User: The target is YukD from Streptococcus, possibly just one domain of it, and the binder is an antibody Fv.

Target sequence: MEEEYLNATIRYKDKEIDIRFSKLLSLQKVKMLICLNNLDKALSIIPSNWHLEIQGKLLRIEQHRALKEYPLGDGDVLEVIINE

Starting design: VH: EVQLVESGGGLVQPGGSLRLSCAASGFTFERYSMHWVRQATGKGLEWVSGIELGDLAIYPDSVKGRFTISRENAKNSLYLQMNSLRAGDTAVYYCARVQRFDKDDYTGMDVWGQGTTVTVSS VL: DIQMTQSPSTLSASVGDRVTITCRASQSVDEFLAWYQQKPGKAPKLLIYKADELHSGVPSRFSGSGSGTEFTLTISSLQPDDFATYYCKQDLNLVTFGQGTKVEIK

Predicted starting complex, target first:
């Protein structure tokens, strides 16, 4: 059984990084991997309380559900949103 | 003993494909980030791709869309699938490990293989 | 992309000399800077990581300093084994190597 992957852009303000990861992950797990690998520092994300949201689509992605459950494709943009 | 051994290099025509492998031994492979770095003859080092913890892959623009890094932890193996090869991809390709147990417990590329040569020529 | 520029490109020195190599980043890379040594026909070896942390087994004559955009590798007393090419590398945003500094015998 072959695992499906997503090539997405992670964006915060004027900074972006393109990453490829398994669609078995949730947005919350993608955030955990971003932080584990110091990519939050690459994007200059200082606050620790933030989440990812899909940009440019009328789509609400639940933070803990596998991304394969959603119609995401290569080139989609996930925006870093600082929580209150 | 910690060891990385690359294989799969060879001669290929422009537009062709090649798959590189890197066999790891002597350490807990899945706990390390893995990278490919290349070096053209008489030139400096150029990073090609990395696969970070959790199989999160990153690429520079020069290879994005053409190269895919992957790993099989059960086989202690790292791969680089190279498609749409160009003369500029001619180089010795090294695999390297990076110690990264968490965001504060990391090092540089502390173990490298001996390299495998890729030649892209008509 | 973050560009890494080393200076000098080539350095001639004698055994016993103090050698200094500089690496400049086009934007801040914080402490995400490493130094590598490479001899002809061989893979690179890690010397310094996190700008100033000496890798296990590297002689104490090697030291690193700097942060942000300016970094220095110093060899306090050059030995015959130290004639090689040296590379800096940033890994804050993607991975970029400097163009290299060749240390040659005078």
């Amino acid at each position: 059984m072959e695992e499906e992957y997503l090539n997405a852009t992670i964006r915060y303000k004027d900074k972006e990084i393109d990453i490829r990861f398994s669609k078995l992950l949730s947005l919350q797990k993608v955030k955990m991997l971003i932080c584990l690998n110091n990519l939050d520092k690459a994007l200059s994300i200082i606050p620790s309380n933030w989440h990812l949201e899909i940009q440019g689509k009328l789509l609400r992605i639940e933070q803990h559900r596998a991304l394969k459950e959603y119609p995401l494709g290569d080139g989609d943009v996930l925006e870093v949103i600082i929580n209150e | 003993e910690v060891q990385l051994v690359e294989s799969g290099g060879g001669l290929v025509q422009p537009g062709g494909s090649l798959r590189l492998s890197c066999a790891a031994s002597g350490f807990t492979f899945e706990r390390y980030s893995m990278h490919w770095v290349r070096q053209a003859t008489g030139k400096g080092l150029e990073w090609v791709s990395g696969i970070e913890l959790g199989d999160l892959a990153i690429y520079p623009d020069s290879v994005k869309g053409r190269f895919t890094i992957s790993r099989e932890n059960a086989k202690n193996s790292l791969y680089l699938q190279m498609n749409s090869l160009r003369a500029g991809d001619t180089a010795v390709y090294y695999c390297a490990r990076v110690q990264r147990f968490d965001k504060d417990d990391y090092t540089g590329m502390d173990v490298w293989g001996q390299g495998t040569t890729v030649t892209v020529s008509s | 992309d973050i560009q890494m520029t080393q200076s000098p490109s080539t350095l001639s020195a004698s055994v016993g000399d103090r050698v200094t190599i500089t690496c400049r980043a086009s934007q801040s890379v914080d402490e995400f800077l490493a130094w590598y040594q490479q001899k002809p026909g061989k893979a690179p070896k890690l010397l310094i990581y996190k700008a100033d942390e000496l890798h296990s087994g590297v002689p104490s004559r090697f030291s690193g300093s700097g942060s942000g955009t300016e970094f220095t590798l110093t060899i306090s007393s050059l030995q015959p084994d130290d004639f090689a090419t040296y590379y800096c590398k940033q890994d804050l945003n993607l991975v970029t190597f400097g163009q290299g500094t060749k240390v040659e015998i005078k």

Where does the antibody sit?

Advisor: It covers a strand running from Ile17 to Phe21 and a largely helical stretch from Leu33 to Ala42. CDR-H2 lies along the strand and reaches the helix, while CDR-H3 and the light chain gather around Asn38 to Ala42. Binder residues carry H: or L: and are numbered sequentially along each chain; target residues have no prefix. Every structure and every effect on binding here comes from computation, not experiment.

User: Where does a candidate with H:Lys103 to His and L:Leu92 to Ile stand against the starting design?

Advisor: Far behind in predicted binding, with no reliable pose. H:Lys103 in CDR-H3 forms a salt bridge with Asp40, and L:Leu92 in CDR-L3 rests against Lys41 and Ala42. Histidine is shorter and mostly neutral, so it probably cannot keep that bridge, though either mutation could be responsible. The start remains the working design.

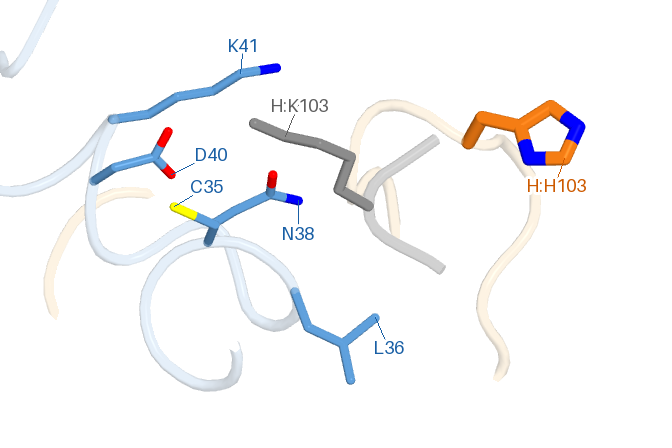
H:Lys103 to His, overlaid on the earlier pose near Asn38 and Asp40, with the old side chain gray, the new one orange and target residues blue. Only one of the repeated predictions is pictured each time, with dashes for its possible hydrogen bonds; only those that persist from model to model count as bonds in the text.

User: Were the binder to carry H:Leu56 to Gln, how would it fare?

Advisor: Likely far worse than the working design. This CDR-H2 leucine nestles among Ile19, Leu33 and Leu39, a hydrophobic patch between strand and helix. Glutamine yields no dependable pose, presumably because its amide would shed water without finding hydrogen-bond partners there.

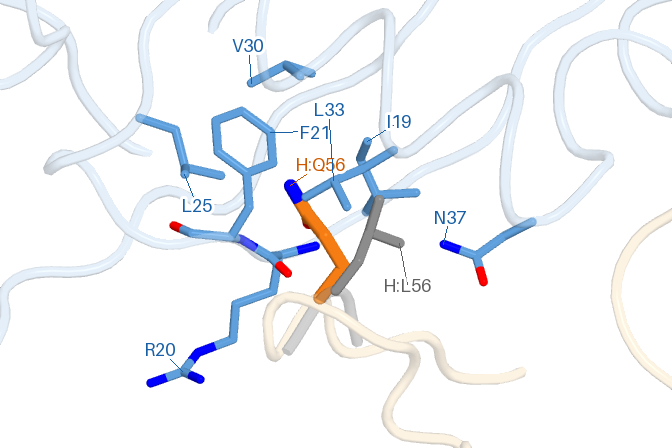
H:Leu56 to Gln, overlaid on the earlier pose beside Ile19, Phe21 and Leu33.

User: Is the effect of H:Gly54 to Leu with H:Asp102 to Phe positive, negative or null?

Advisor: Strongly negative for predicted affinity. H:Gly54 in CDR-H2 only grazes Leu33, and H:Asp102 in CDR-H3 has no lasting target contact. With both enlarged, the binding mode becomes uncertain. Leucine may distort CDR-H2, but the two effects cannot be separated.

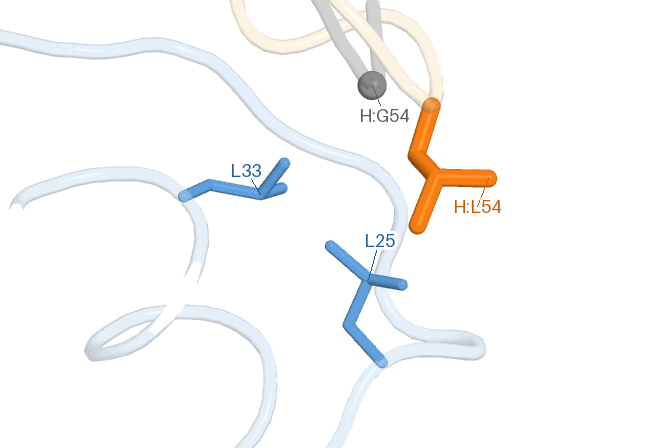
H:Gly54 to Leu, with Leu25 and Leu33.

User: Does H:Leu56 to Lys reduce binding?

Advisor: Yes, the prediction is a sharp reduction, again without a trustworthy pose. Lysine would bring a charge into the patch around Ile19 and Leu33. Together with the glutamine result, this suggests the position needs a nonpolar side chain.

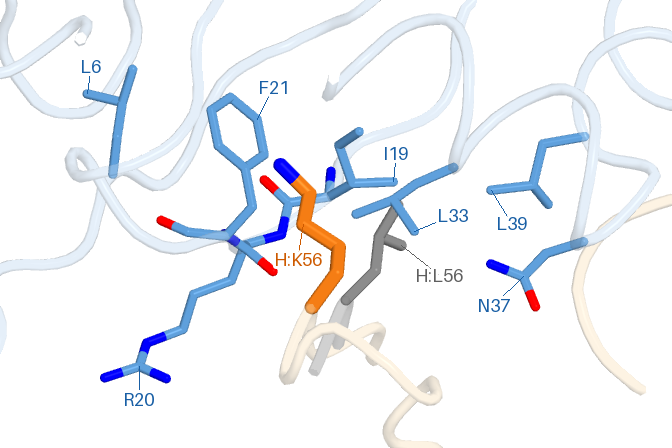
H:Leu56 to Lys, overlaid on the earlier pose among Ile19, Leu33 and Leu39.

User: Where does H:Gly54 to Ala stand against the working design?

Advisor: Far behind, by prediction. One added methyl group leaves the complex with no settled pose, which glycine's faint contact with Leu33 does not explain. The loop may need a backbone conformation that glycine adopts easily and other residues resist.

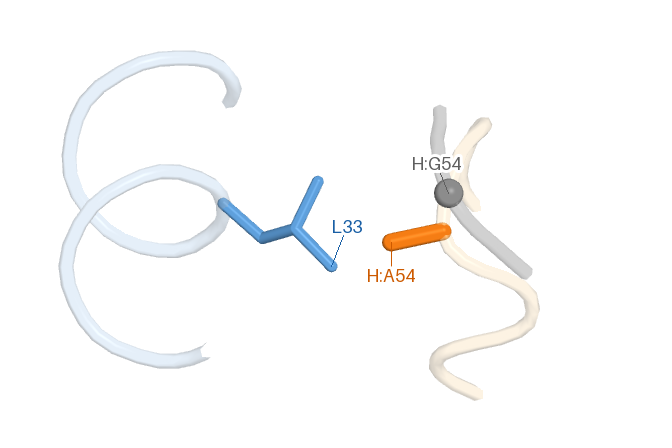
H:Gly54 to Ala, overlaid on the earlier pose next to Leu33.

User: How would the binder fare with H:Ala57 to Met?

Advisor: Likely far better. The CDR-H2 alanine offers only a backbone-to-backbone hydrogen bond with Arg20. Methionine keeps it and lays its side chain against Tyr5 and Arg20, although neighboring H:Ile58 loses its packing against Ile19. A long, flexible, nonpolar chain plausibly suits the aromatic ring and the arginine's hydrocarbon stem. This candidate becomes the working design.

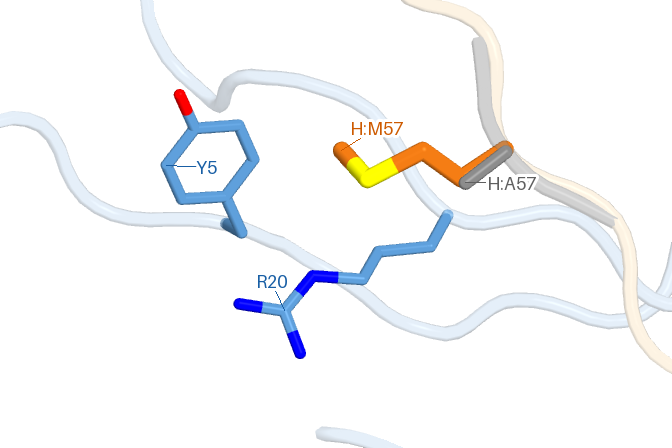
H:Ala57 to Met, with Tyr5 and Arg20.

User: What is the effect on affinity of H:Leu53 to Glu with H:Asp55 to Leu?

Advisor: Strongly negative in the model, and no clear pose emerges. Within CDR-H2, H:Leu53 leans on Leu36 and hydrogen-bonds to Asn37 through its backbone, while H:Asp55 just brushes Arg20 and Phe21. Glutamate is a poor chemical match for Leu36, but losing the aspartate could also unsettle the loop.

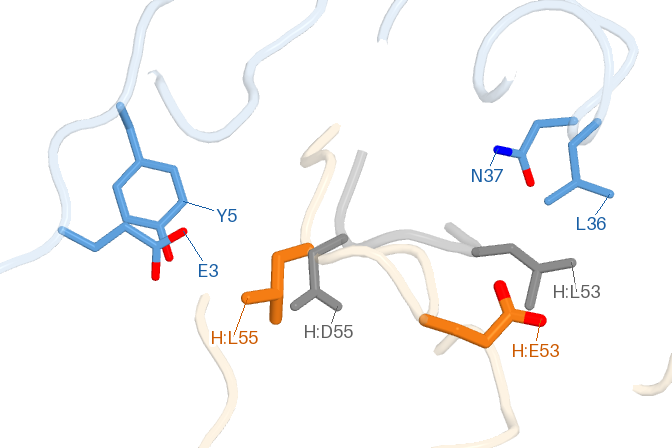
H:Leu53 to Glu and H:Asp55 to Leu, overlaid on the earlier pose with Glu3, Tyr5, Leu36 and Asn37.

User: Does H:Asp55 to Leu with H:Arg100 to Leu reduce binding?

Advisor: Yes, predicted binding falls steeply and the pose is unresolved. H:Arg100 in CDR-H3 makes only glancing contact with Leu36, Asn37 and Asn38, so lost contacts explain little. Both candidates with H:Leu55 fare badly, which casts suspicion on it without isolating it.

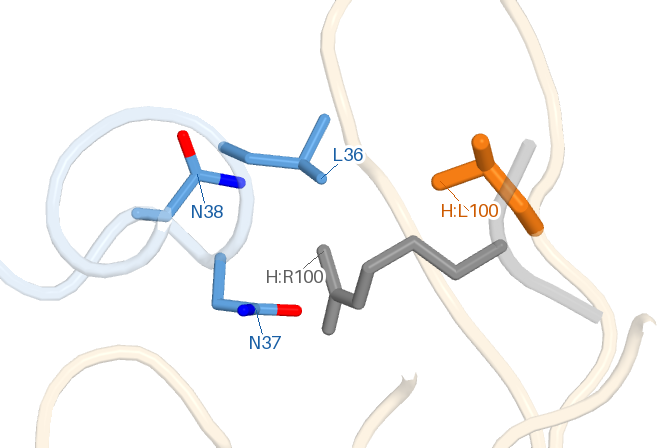
H:Arg100 to Leu, overlaid on the earlier pose near Leu36, Asn37 and Asn38.

User: Where does L:Asn93 to Asp stand?

Advisor: Behind the working design in predicted binding. The CDR-L3 asparagine sits against Ala42, whereas aspartate hardly reaches it. H:Tyr59 also loses Arg20, and H:Lys103 loses a hydrogen bond to the Cys35 backbone, although H:Asp61 moves clear of the like-charged Asp18. The residues are similar in shape, so the new charge is the likely cause.

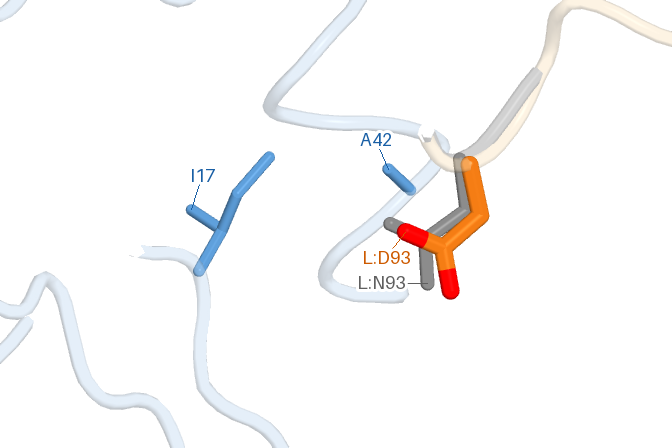
L:Asn93 to Asp, with Ile17 and Ala42.

User: Were the binder to carry H:Ile58 to Leu and L:His55 to Tyr, how would it fare?

Advisor: Likely better. The CDR-H2 isoleucine only skims Asp18 and Ile19, while leucine, branching farther from the backbone, fits against Ile17 and Ile19. H:Arg100 now settles on Asn37, and H:Asp61 leaves the repulsive Asp18, though H:Lys64 stops packing against that residue. Neither residue at L:55, in CDR-L2, holds a target contact, so the leucine is the more plausible contributor, but that is unproven. Both mutations enter the working design.

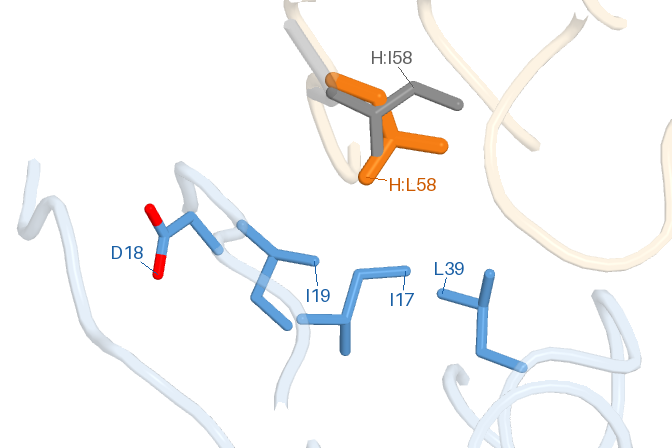
H:Ile58 to Leu, with Ile17, Asp18, Ile19 and Leu39.

User: Is the effect of H:Gly54 to Asp with H:Leu58 to Trp positive, negative or null?

Advisor: Strongly negative, as computed. The antibody adopts a different pose, with the aspartate forming a salt bridge to Lys31 and the tryptophan lying against the target's His64 instead of Ile17 and Ile19. These new contacts probably reflect displacement from a site that no longer fits.

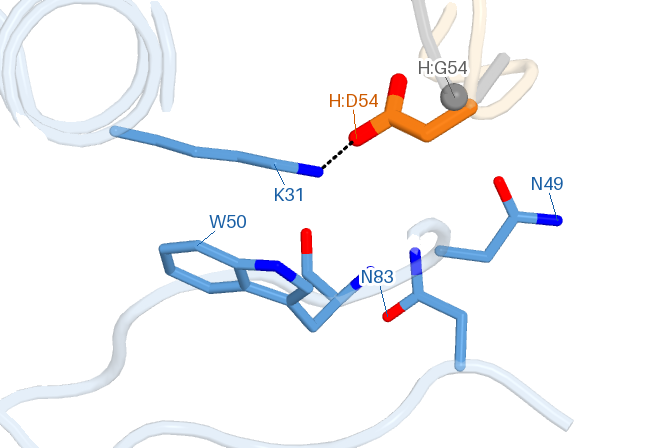
H:Gly54 to Asp, with the old binder overlaid on the new pose near Lys31, Asn49, Trp50 and Asn83.

User: Does H:Gly54 to Tyr with L:Leu94 to Gly reduce binding?

Advisor: Yes, a large reduction is expected. Tyrosine gains packing against Leu33 and Leu36, but H:Leu53 loses its backbone hydrogen bond to Asn37. Glycine in CDR-L3 gives up the leucine's hydrophobic contact with Ile17, and H:Asp61 again approaches Asp18. Either mutation could account for the drop.

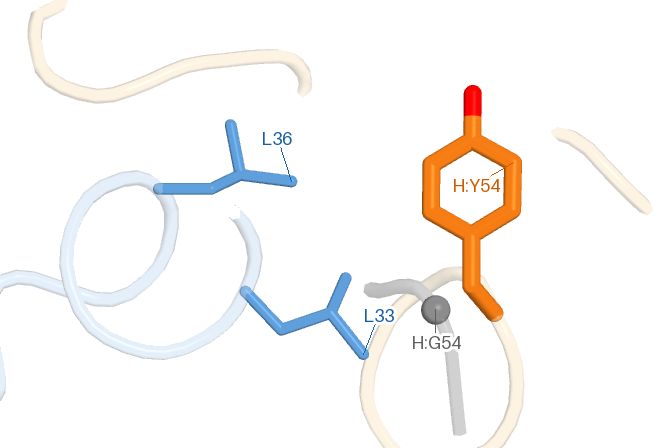
H:Gly54 to Tyr, with Leu33 and Leu36.

User: Where does H:Gly54 to Tyr with H:Tyr59 to Glu stand?

Advisor: Far behind in the predictions. The new tyrosine meets Leu33 and H:Leu56 picks up Asn37, but glutamate abandons H:Tyr59's packing against Arg20 and forms no salt bridge in return. The H:Leu53 hydrogen bond to Asn37 disappears again, consistent with a side chain at H:54 disturbing the loop.

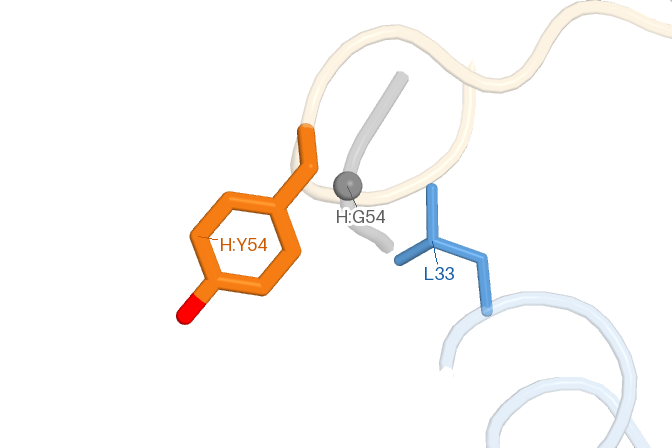
H:Gly54 to Tyr, next to Leu33.

User: How would the binder fare with H:Asp102 to Ser and L:Leu92 to Tyr?

Advisor: Likely on par with the working design. Serine, like aspartate, is only marginally in touch with Leu36. Tyrosine preserves the leucine's contacts with Lys41 and Ala42 and adds a hydrogen bond to the Lys41 backbone, which may merely replace one with water. The pair is tolerated but not carried forward.

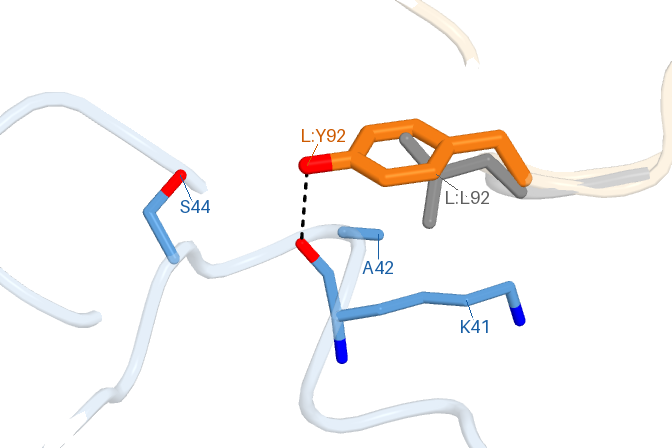
L:Leu92 to Tyr, with Lys41, Ala42 and Ser44.

User: What is the effect on affinity of H:Met57 to Ala with L:Phe32 to Tyr?

Advisor: Negative, according to the model. Alanine retains the backbone bond with Arg20 but loses the side-chain packing against Tyr5 and Arg20. In CDR-L1, tyrosine covers Asn38 and Lys41 as phenylalanine does. Since methionine alone improves on alanine in the earlier prediction, its removal is the likelier cause.

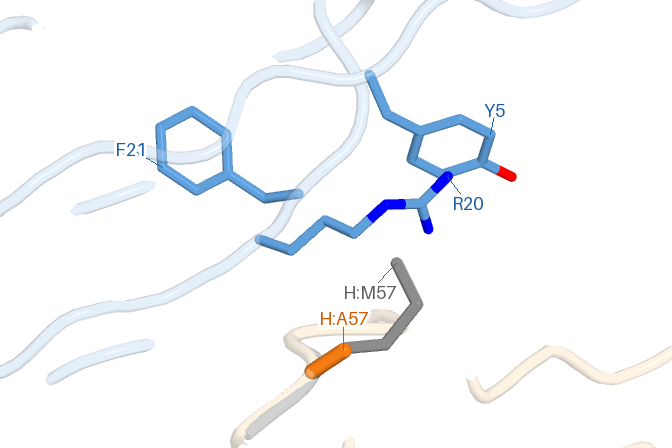
H:Met57 to Ala, with Tyr5, Arg20 and Phe21.

User: Does H:Met57 to Tyr reduce binding?

Advisor: Yes, predicted binding drops greatly. Tyrosine keeps both the backbone bond and the contacts with Tyr5 and Arg20, yet H:Tyr59 loses Arg20 and L:Leu94 loses Ile17. The rigid ring may shift the antibody where flexible methionine adapts, so bulk alone seems insufficient.

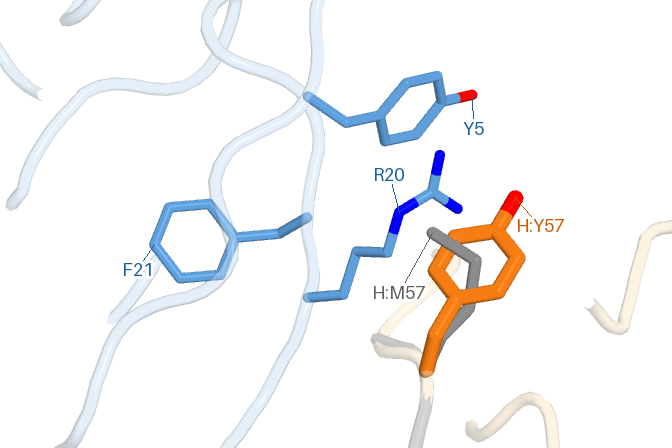
H:Met57 to Tyr, with Tyr5, Arg20 and Phe21.

User: Where does H:Glu52 to Met with H:Tyr59 to Arg stand?

Advisor: Behind the working design in computed binding. Methionine lies against Asn37 as glutamate does. Arginine extends beyond Arg20 to Asn7, Asp18 and Ile19, adding a backbone hydrogen bond with Asp18. However, H:Leu56 and H:Leu58 trade Phe21 and Ile19, respectively, for Leu39, H:Arg100 leaves Asn37, and H:Asp61 nears Asp18. That rearrangement may outweigh the gains, though neither mutation can be singled out.

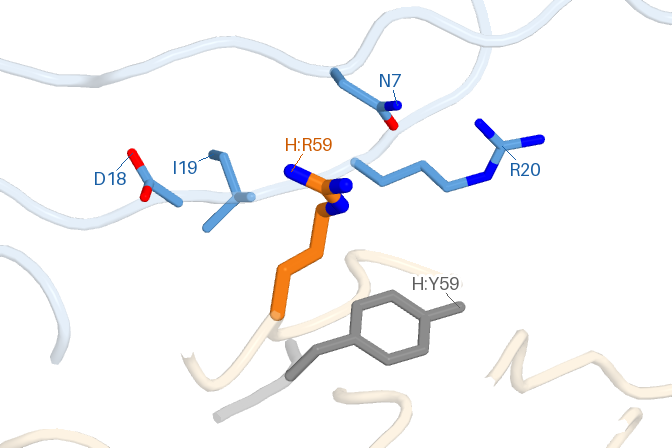
H:Tyr59 to Arg, with Asn7, Asp18, Ile19 and Arg20.

User: Which design is best overall?

Advisor: The one carrying H:Ala57 to Met, H:Ile58 to Leu and L:His55 to Tyr. It is predicted to bind far better than the start, with a confidently modelled interface.

Final design: VH: EVQLVESGGGLVQPGGSLRLSCAASGFTFERYSMHWVRQATGKGLEWVSGIELGDLMLYPDSVKGRFTISRENAKNSLYLQMNSLRAGDTAVYYCARVQRFDKDDYTGMDVWGQGTTVTVSS VL: DIQMTQSPSTLSASVGDRVTITCRASQSVDEFLAWYQQKPGKAPKLLIYKADELYSGVPSRFSGSGSGTEFTLTISSLQPDDFATYYCKQDLNLVTFGQGTKVEIK

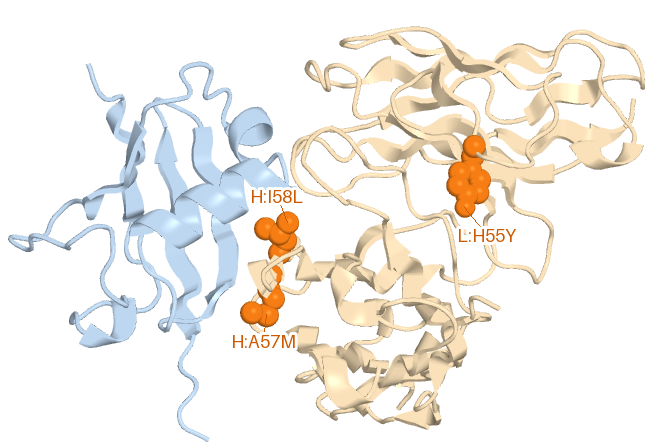
The whole final complex, with the target pale blue, the binder pale orange and side chains that differ from the start as orange spheres.

User: What does this target want from a binder?

Advisor: The predictions favor a closely fitted, largely hydrophobic CDR-H2. The clearest preferences are glycine at H:54, nonpolar leucine at H:56 against Ile19, Phe21, Leu33 and Ile34, and flexible methionine at H:57 over Tyr5 and Arg20. Paired mutations give weaker support for leucines at H:53 and H:58 and tyrosine at H:59.

Around that core, the favored design has salt bridges from H:Lys103 to Asp40 and H:Lys64 to Asp18, an aromatic at L:32 over Asn38 and Lys41, neutral asparagine at L:93, and leucine at L:94 against Ile17. H:102 and L:92 appear to allow some variation.

The predictions argue against replacing H:Gly54, putting polar or charged side chains at H:56, using alanine or tyrosine at H:57, and placing aspartate at L:93. They also suggest that an added contact is worth little if it dislodges the existing ones.